Scientist: The target is the nickel transport protein from Kryptobacter tengchongensis: MRVKFKKVLNQRLEIILFKNPFSLKIGDEVEAQVLFEGKPLVNKTVMLYSLVQGKVFEQDVKTDKNGVAKFKINNSGFHLIRLVHLRRCEKCSDADWESFWASFSFEIQQR

The starting nanobody, numbered sequentially along its chain, is: QVQLVESGGGLVQAGGSLKVSCAASGRTSSFDIMAWFRQAPGKEREFVSGILDVGFGFYADSVKGRFTISRDNTKNTVSLQMDSLKPEDTAVYYCAAQDRFSSDLRRPESYDYWGQGTQVTVSS

In silico complex, binder last:
Amino acid sequence: MRVKFKKVLNQRLEIILFKNPFSLKIGDEVEAQVLFEGKPLVNKTVMLYSLVQGKVFEQDVKTDKNGVAKFKINNSGFHLIRLVHLRRCEKCSDADWESFWASFSFEIQQR
Amino acid sequence: QVQLVESGGGLVQAGGSLKVSCAASGRTSSFDIMAWFRQAPGKEREFVSGILDVGFGFYADSVKGRFTISRDNTKNTVSLQMDSLKPEDTAVYYCAAQDRFSSDLRRPESYDYWGQGTQVTVSS
Repeated sequence: MRVKFKKVLNQRLEIILFKNPFSLKIGDEVEAQVLFEGKPLVNKTVMLYSLVQGKVFEQDVKTDKNGVAKFKINNSGFHLIRLVHLRRCEKCSDADWESFWASFSFEIQQR
Repeated sequence: QVQLVESGGGLVQAGGSLKVSCAASGRTSSFDIMAWFRQAPGKEREFVSGILDVGFGFYADSVKGRFTISRDNTKNTVSLQMDSLKPEDTAVYYCAAQDRFSSDLRRPESYDYWGQGTQVTVSS
């Protein structure tokens, strides 16, 4: 039996950085808070991807009790924080699950 | 179900420009990553350019500064503007897509969906 999913296009899932990402350097920690409908998502896996000439490096981190994931900056270049949150939708006629998508991108300058 | 269809290929003189496009059907959601590969006769399929759903594009060294990748997530399309074309750009151009970040986005094996290709021919 297939379970139906739909992607929710309203941005009820948010990623908030506490620091200006333009000030980040290799070796720094970046903290990202994840909110769903204004409330912290606790114990949720969040991914940080970095791309160096098409090669992908990934850190997976779980949020703490305040919805905060902490990532170490290991590379210069493009960085992407991402997660998907699934919620069961009992009232939807067209799906059993709703998916919510959030991304936050930034670039770490070479020294 | 999911289908990628390329268009816009053709014959152009060296130094000219051409735009190829790829439309996805069979789903409403955008792909995490879309890319262009090309294959010339007698050669292996090679990476040309890729683009993330957030709009970050990346390129093979051989095309940097000449090619520009773009996408429209609402129409589920990706395009490649090819300027300053050279005869060595002659190839079948393939659209590719995937829904996850694999370890190397320049490898064909990282992509789950493929189009049938469109021929680009650059005459001297």

Colleague: Every structure and effect on binding here is a computer prediction, not a measurement.

Scientist: Binder Leu52, in CDR2, rests against target Leu51 and Phe78. How's binding affected by p.Leu52Tyr?

Colleague: Very negatively, the prediction says. The mutant has no reliable pose, so I can only guess that tyrosine's hydroxyl sits badly on this greasy patch. The starting design remains the current lead.

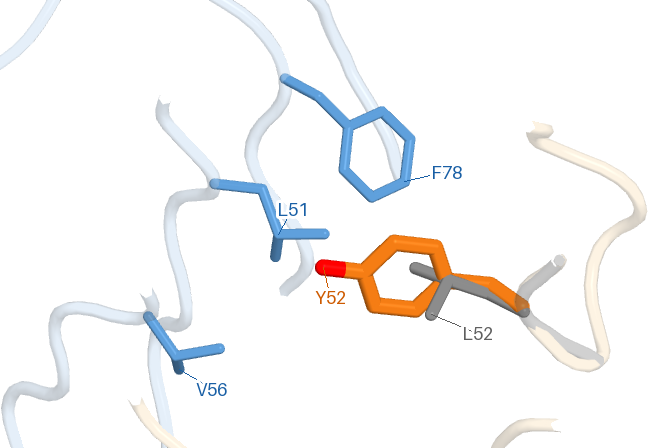
Binder p.Leu52Tyr is overlaid on the starting pose by target Leu51, Val56 and Phe78, with the old side chain gray, the new one orange and target residues blue. In every panel, a dashed line is a polar contact in that particular model; the discussion ignores those that don't recur across predictions.

Scientist: Binder Arg106, in CDR3, touches target loop residues Gln53 and Gly54, hydrogen-bonds to Gln53's backbone and lies near Lys55. Does p.Arg106Tyr push affinity up or down?

Colleague: Up, as modelled, and this becomes the current lead. Tyrosine loses the hydrogen bond but still covers both loop residues, and removing a positive charge beside target Lys55 probably helps. Binder Leu105 also replaces Phe58 against target Gly54, while binder Phe101 leaves target Val56.

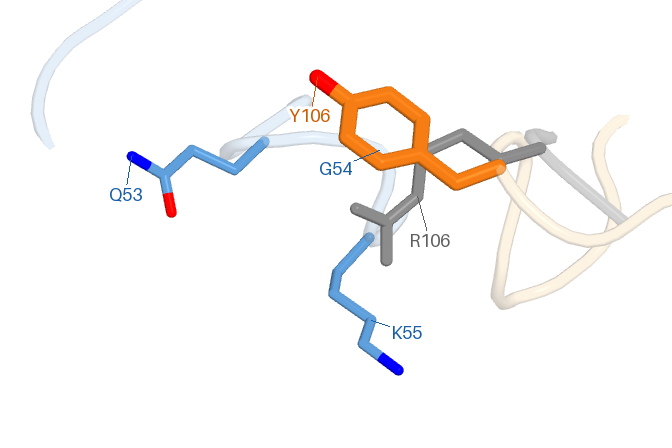
Binder p.Arg106Tyr is shown with target Gln53, Gly54 and Lys55.

Scientist: Binder Leu105, in CDR3, contacts target Leu51, Gly54 and Val56, with a backbone hydrogen bond to Gly54. Would you expect p.Leu105Val to destabilise the complex?

Colleague: Yes, it's likely destabilised, so leucine stays. Valine keeps both interactions with target Gly54 but seems too short to reach the hydrophobic side chains of Leu51 and Val56.

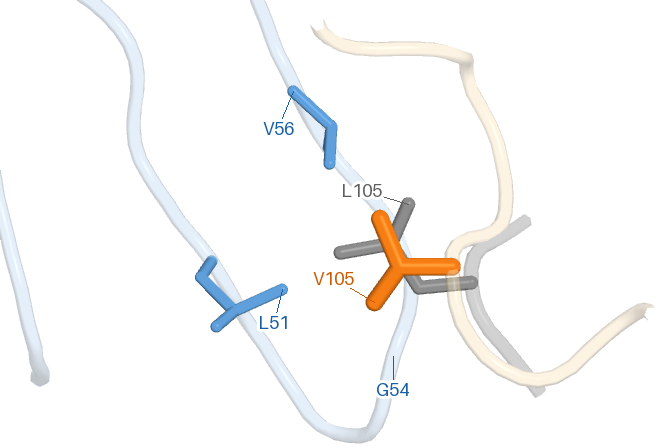
Binder p.Leu105Val is shown with target Leu51, Gly54 and Val56.

Scientist: In CDR3, binder Ser103 pairs backbones with target Val56, and binder Asp104 lies against target Lys55 in a salt bridge. Is p.Ser103Arg with p.Asp104Trp neutral for binding?

Colleague: No, it's predicted to be very detrimental, and neither is kept. No trustworthy pose emerges. Adding positive charge and bulk near target Lys55 may be responsible, but the two effects can't be separated.

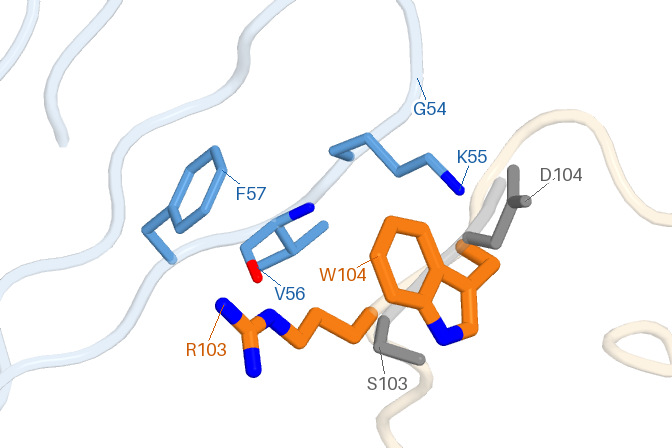
Binder p.Ser103Arg and p.Asp104Trp are overlaid on the earlier pose by target Gly54, Lys55, Val56 and Phe57.

Scientist: Rate p.Asp104Ala alone, which changes that same partner of target Lys55.

Colleague: Very harmful, most likely, so aspartate stays. The mutant can't be placed with confidence. Alanine offers neither charge nor a hydrogen-bonding side chain, so lost polarity could matter here, not necessarily the salt bridge itself.

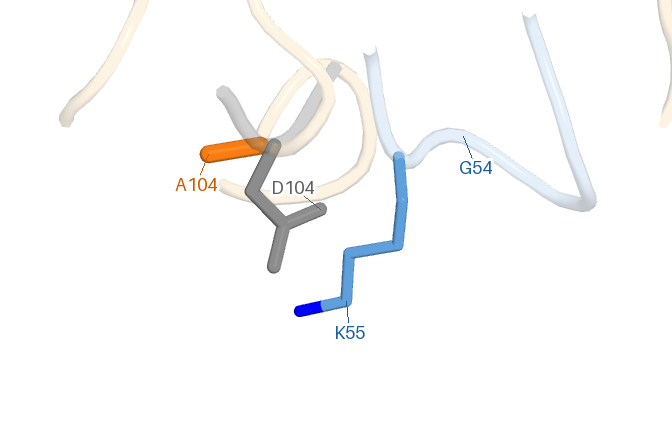
Binder p.Asp104Ala is overlaid on the earlier pose by target Gly54 and Lys55.

Scientist: Binder Phe56, in CDR2, sits on target Leu51 and Phe78, while binder Ser102, in CDR3, grazes target Val56. How's binding affected by p.Phe56Tyr with p.Ser102Pro?

Colleague: Positively, in the prediction, and both enter the current lead. Their contacts are unchanged, though binder Phe101 now reaches target Arg82. Proline might stiffen CDR3, but neither mutation can claim the credit alone.

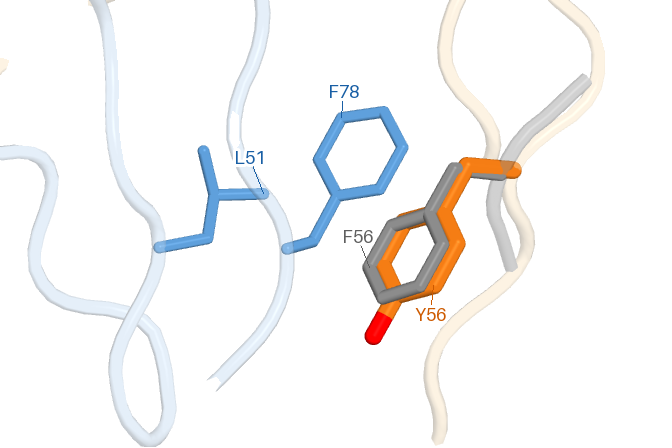
Binder p.Phe56Tyr is shown with target Leu51 and Phe78.

Scientist: Binder Phe101, in CDR3, now meets Tyr49, Leu80 and Arg82 on the target's strands. I'd welcome your opinion on whether p.Phe101Ile moves affinity up or down.

Colleague: Neither direction, as computed, so the current lead stands. Isoleucine keeps target Tyr49 and trades Leu80 and Arg82 for Val56, apparently an even exchange.

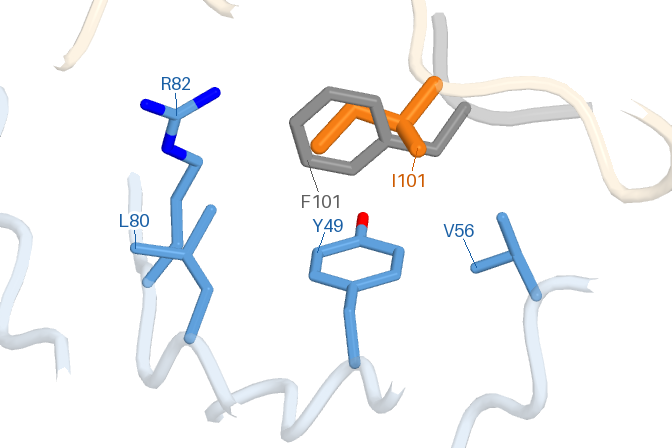
Binder p.Phe101Ile is shown with target Tyr49, Val56, Leu80 and Arg82.

Scientist: Binder Leu52 currently touches target Phe78, and binder Tyr56 touches target Leu51 and Phe78. Would p.Leu52Val with p.Tyr56Ser destabilise the complex?

Colleague: Yes, it's likely destabilised badly, and both are dropped. The pose shifts: binder Val52 meets target Leu80, and binder Ser56 hydrogen-bonds to target Ser105. Among other changes, binder Asp53 loses its salt bridge to target Arg82, while binder Lys64 gains one to target Glu107. The smaller pair probably covers the hydrophobic patch too poorly to hold the pose.

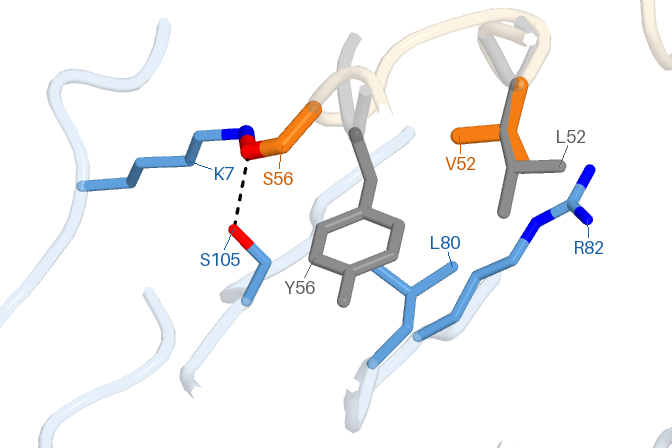
Binder p.Leu52Val and p.Tyr56Ser are shown by target Lys7, Leu80, Arg82 and Ser105, with the earlier binder overlaid on the new pose.

Scientist: Back to binder Phe101, against target Tyr49, Leu80 and Arg82. Is p.Phe101Tyr neutral as far as binding goes?

Colleague: Yes, it's predicted to be neutral, and it isn't adopted. Tyrosine keeps those contacts and adds a hydrogen bond to target Arg82, which may only repay the cost of shedding water.

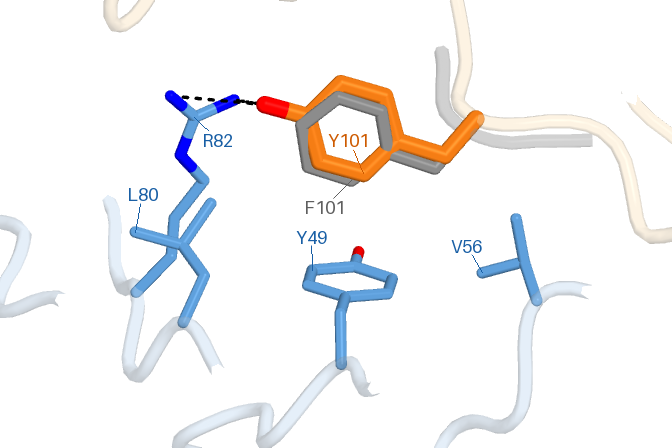
Binder p.Phe101Tyr is shown with target Tyr49, Val56, Leu80 and Arg82.

Scientist: Rate p.Phe101Tyr combined with p.Tyr56His and p.Ser103Asn. Binder Tyr56 covers target Leu51 and Phe78, and binder Ser103 bonds to target Val56's backbone.

Colleague: Neutral, most likely, leaving the current lead unchanged. Binder His56 keeps only target Phe78, and binder Tyr101 again bonds to target Arg82. Binder Asn103 retains the backbone bond, which presumably needs no particular side chain.

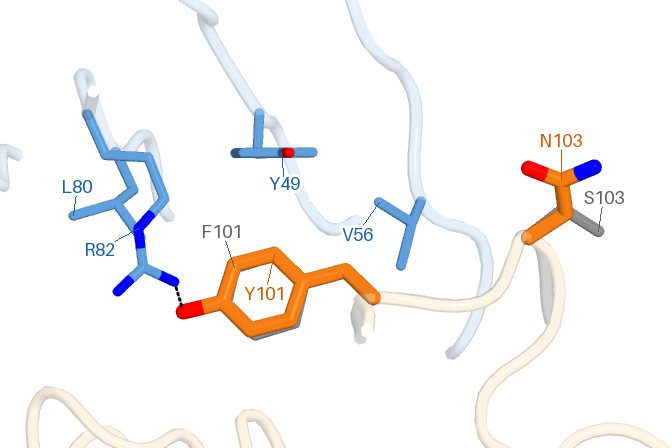
Binder p.Phe101Tyr and p.Ser103Asn are shown with target Tyr49, Val56, Leu80 and Arg82.

Scientist: How's binding affected by p.Tyr56Leu, p.Phe101His and p.Leu105Phe together? They replace those same two binder rings and the leucine on target Leu51, Gly54 and Val56.

Colleague: Very negatively, by the prediction, so none is kept. Without a dependable pose, contacts can't explain it, though reshaping three hydrophobic contact points at once may spoil the fit.

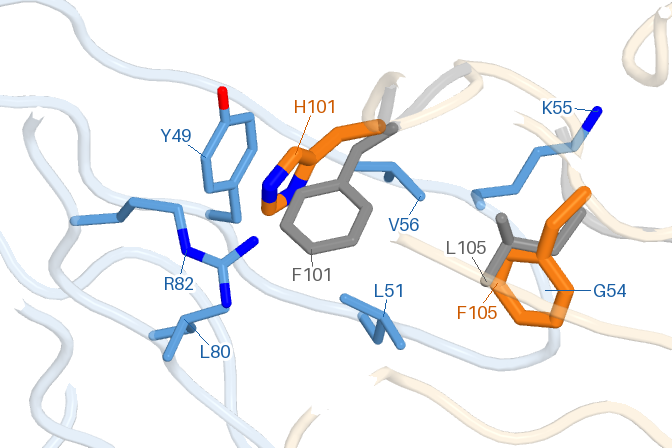
Binder p.Phe101His and p.Leu105Phe are overlaid on the earlier pose by target Tyr49, Leu51, Gly54, Lys55, Val56, Leu80 and Arg82.

Scientist: With binder Leu52 on target Phe78, and binder Phe101 on target Tyr49, Leu80 and Arg82, does p.Leu52Asp plus p.Phe101Leu push affinity up or down?

Colleague: Far down, as modelled, and the current lead stays. The binder's placement is uncertain. I suspect the charge beside target Phe78, since burying a carboxylate is costly, but that mutation isn't isolated.

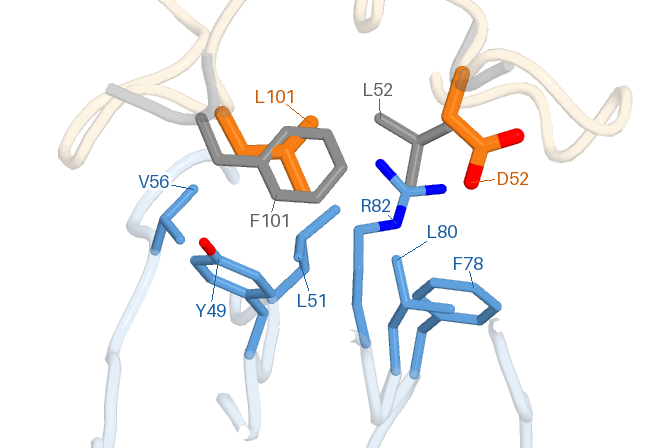
Binder p.Leu52Asp and p.Phe101Leu are overlaid on the earlier pose by target Tyr49, Leu51, Val56, Phe78, Leu80 and Arg82.

Scientist: Binder Asp32, in CDR1, now only brushes target Arg82. Binder Asp104 pairs with target Lys55, and binder Leu105 contacts target Leu51, Gly54 and Val56. Would you expect p.Asp32Asn, p.Asp104Gly and p.Leu105Trp to destabilise the complex?

Colleague: Yes, severe destabilisation is predicted, and all three are discarded. There's no convincing pose to inspect. Glycine may loosen CDR3, and tryptophan may overfill the leucine's space.

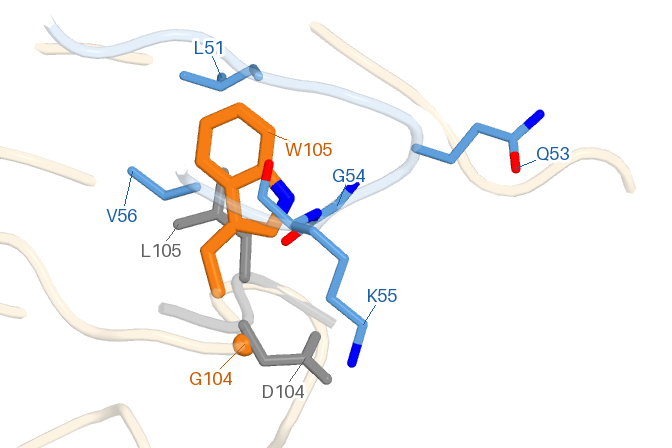
Binder p.Asp104Gly and p.Leu105Trp are overlaid on the earlier pose by target Leu51, Gln53, Gly54, Lys55 and Val56.

Scientist: Take binder Asp32 near target Arg82 again, with binder Leu52 on target Phe78 and binder Phe101 on target Tyr49, Leu80 and Arg82. Are p.Asp32Gln, p.Leu52Phe and p.Phe101Ile neutral together?

Colleague: No, they're predicted to be beneficial, and this becomes the current lead. Binder Gln32 hydrogen-bonds to target Arg82 and leans on target Trp101. Binder Phe52 spans target Phe78 and Leu51, the latter released by binder Tyr56, and binder Ile101 meets target Tyr49 and Val56. Isoleucine alone looks neutral, so the gain may come from the other two or from the combination.

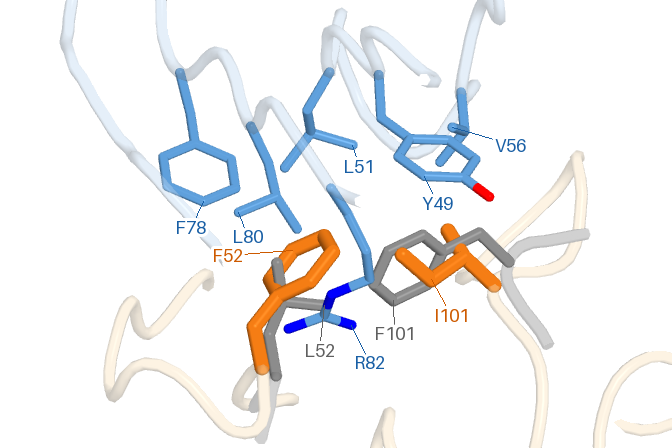
Binder p.Leu52Phe and p.Phe101Ile are shown with target Tyr49, Leu51, Val56, Phe78, Leu80 and Arg82.

Scientist: Rate p.Ser103Val with p.Asp104Ser, at the binder's backbone bond to target Val56 and its salt bridge to target Lys55.

Colleague: Neutral, most likely, and neither is carried forward. The backbone bond survives, while binder Ser104 just skims target Gly54 and Lys55. The salt bridge therefore seems dispensable here. Serine may supply polarity that alanine lacks, though the surrounding binder sequence also differs.

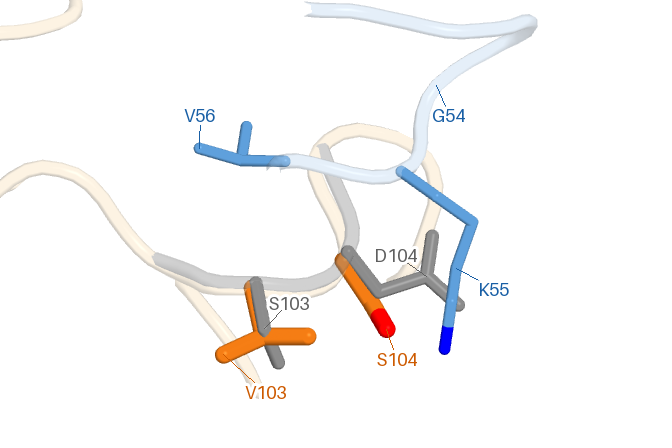
Binder p.Ser103Val and p.Asp104Ser are shown with target Gly54, Lys55 and Val56.

Scientist: Binder Phe52 covers target Leu51 and Phe78, binder Ser103 bonds to target Val56, and binder Leu105 meets target Leu51, Gly54 and Val56. How's binding affected by p.Phe52Ile, p.Ser103Tyr and p.Leu105Ile?

Colleague: Very negatively, according to the prediction, so none is retained. Binder Ile52 loses target Leu51, but the other two positions keep their contacts and backbone bonds. That hardly explains so large a drop.

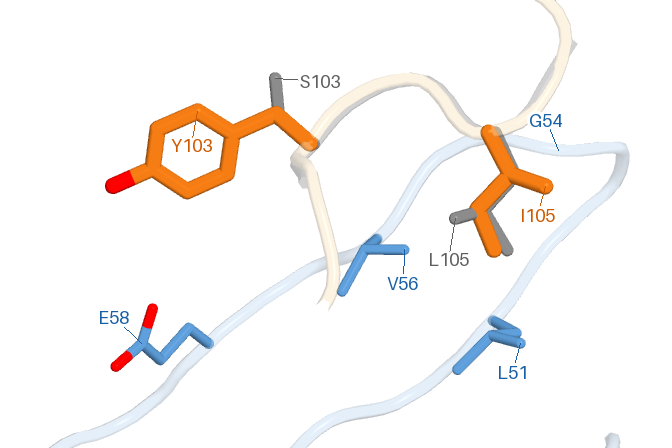
Binder p.Ser103Tyr and p.Leu105Ile are shown with target Leu51, Gly54, Val56 and Glu58.

Scientist: Which design is best overall?

Colleague: The current lead, carrying p.Asp32Gln, p.Leu52Phe, p.Phe56Tyr, p.Phe101Ile, p.Ser102Pro and p.Arg106Tyr. It has a confidently modelled interface and is predicted to be far better than the start: QVQLVESGGGLVQAGGSLKVSCAASGRTSSFQIMAWFRQAPGKEREFVSGIFDVGYGFYADSVKGRFTISRDNTKNTVSLQMDSLKPEDTAVYYCAAQDRIPSDLYRPESYDYWGQGTQVTVSS

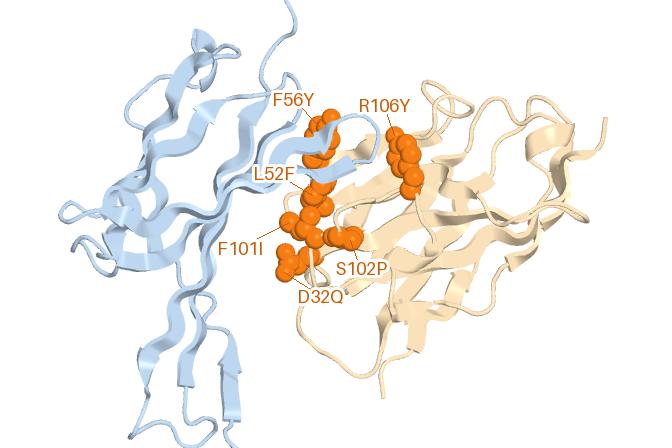
The final complex is shown with the target pale blue, the binder pale orange and side chains that differ from the start as orange spheres.

Scientist: So what does this target want from a binder?

Colleague: The predictions favor hydrophobic cover over target Tyr49, Leu51, Val56, Phe78 and Leu80, supplied by binder Phe52, Val54, Tyr56, Phe58, Ile101 and Leu105. On the binder, they prefer phenylalanine or leucine at 52, a ring at 56 and leucine at 105, while 101 accepts isoleucine, phenylalanine or tyrosine.

Around that core, the favored design bonds the backbones of binder 103 and 105 to target Val56 and Gly54, and meets target Arg82 with binder Gln32 and Asp53. Near target Lys55, the predictions favor aspartate or serine at binder 104 and tyrosine over arginine at 106.

They argue against binder Tyr52, Ala104 and Val105. Less certainly, since the mutations come in groups, they also disfavor charge at 52, shrinking 52 and 56 together, and bulky rings at 104 or 105.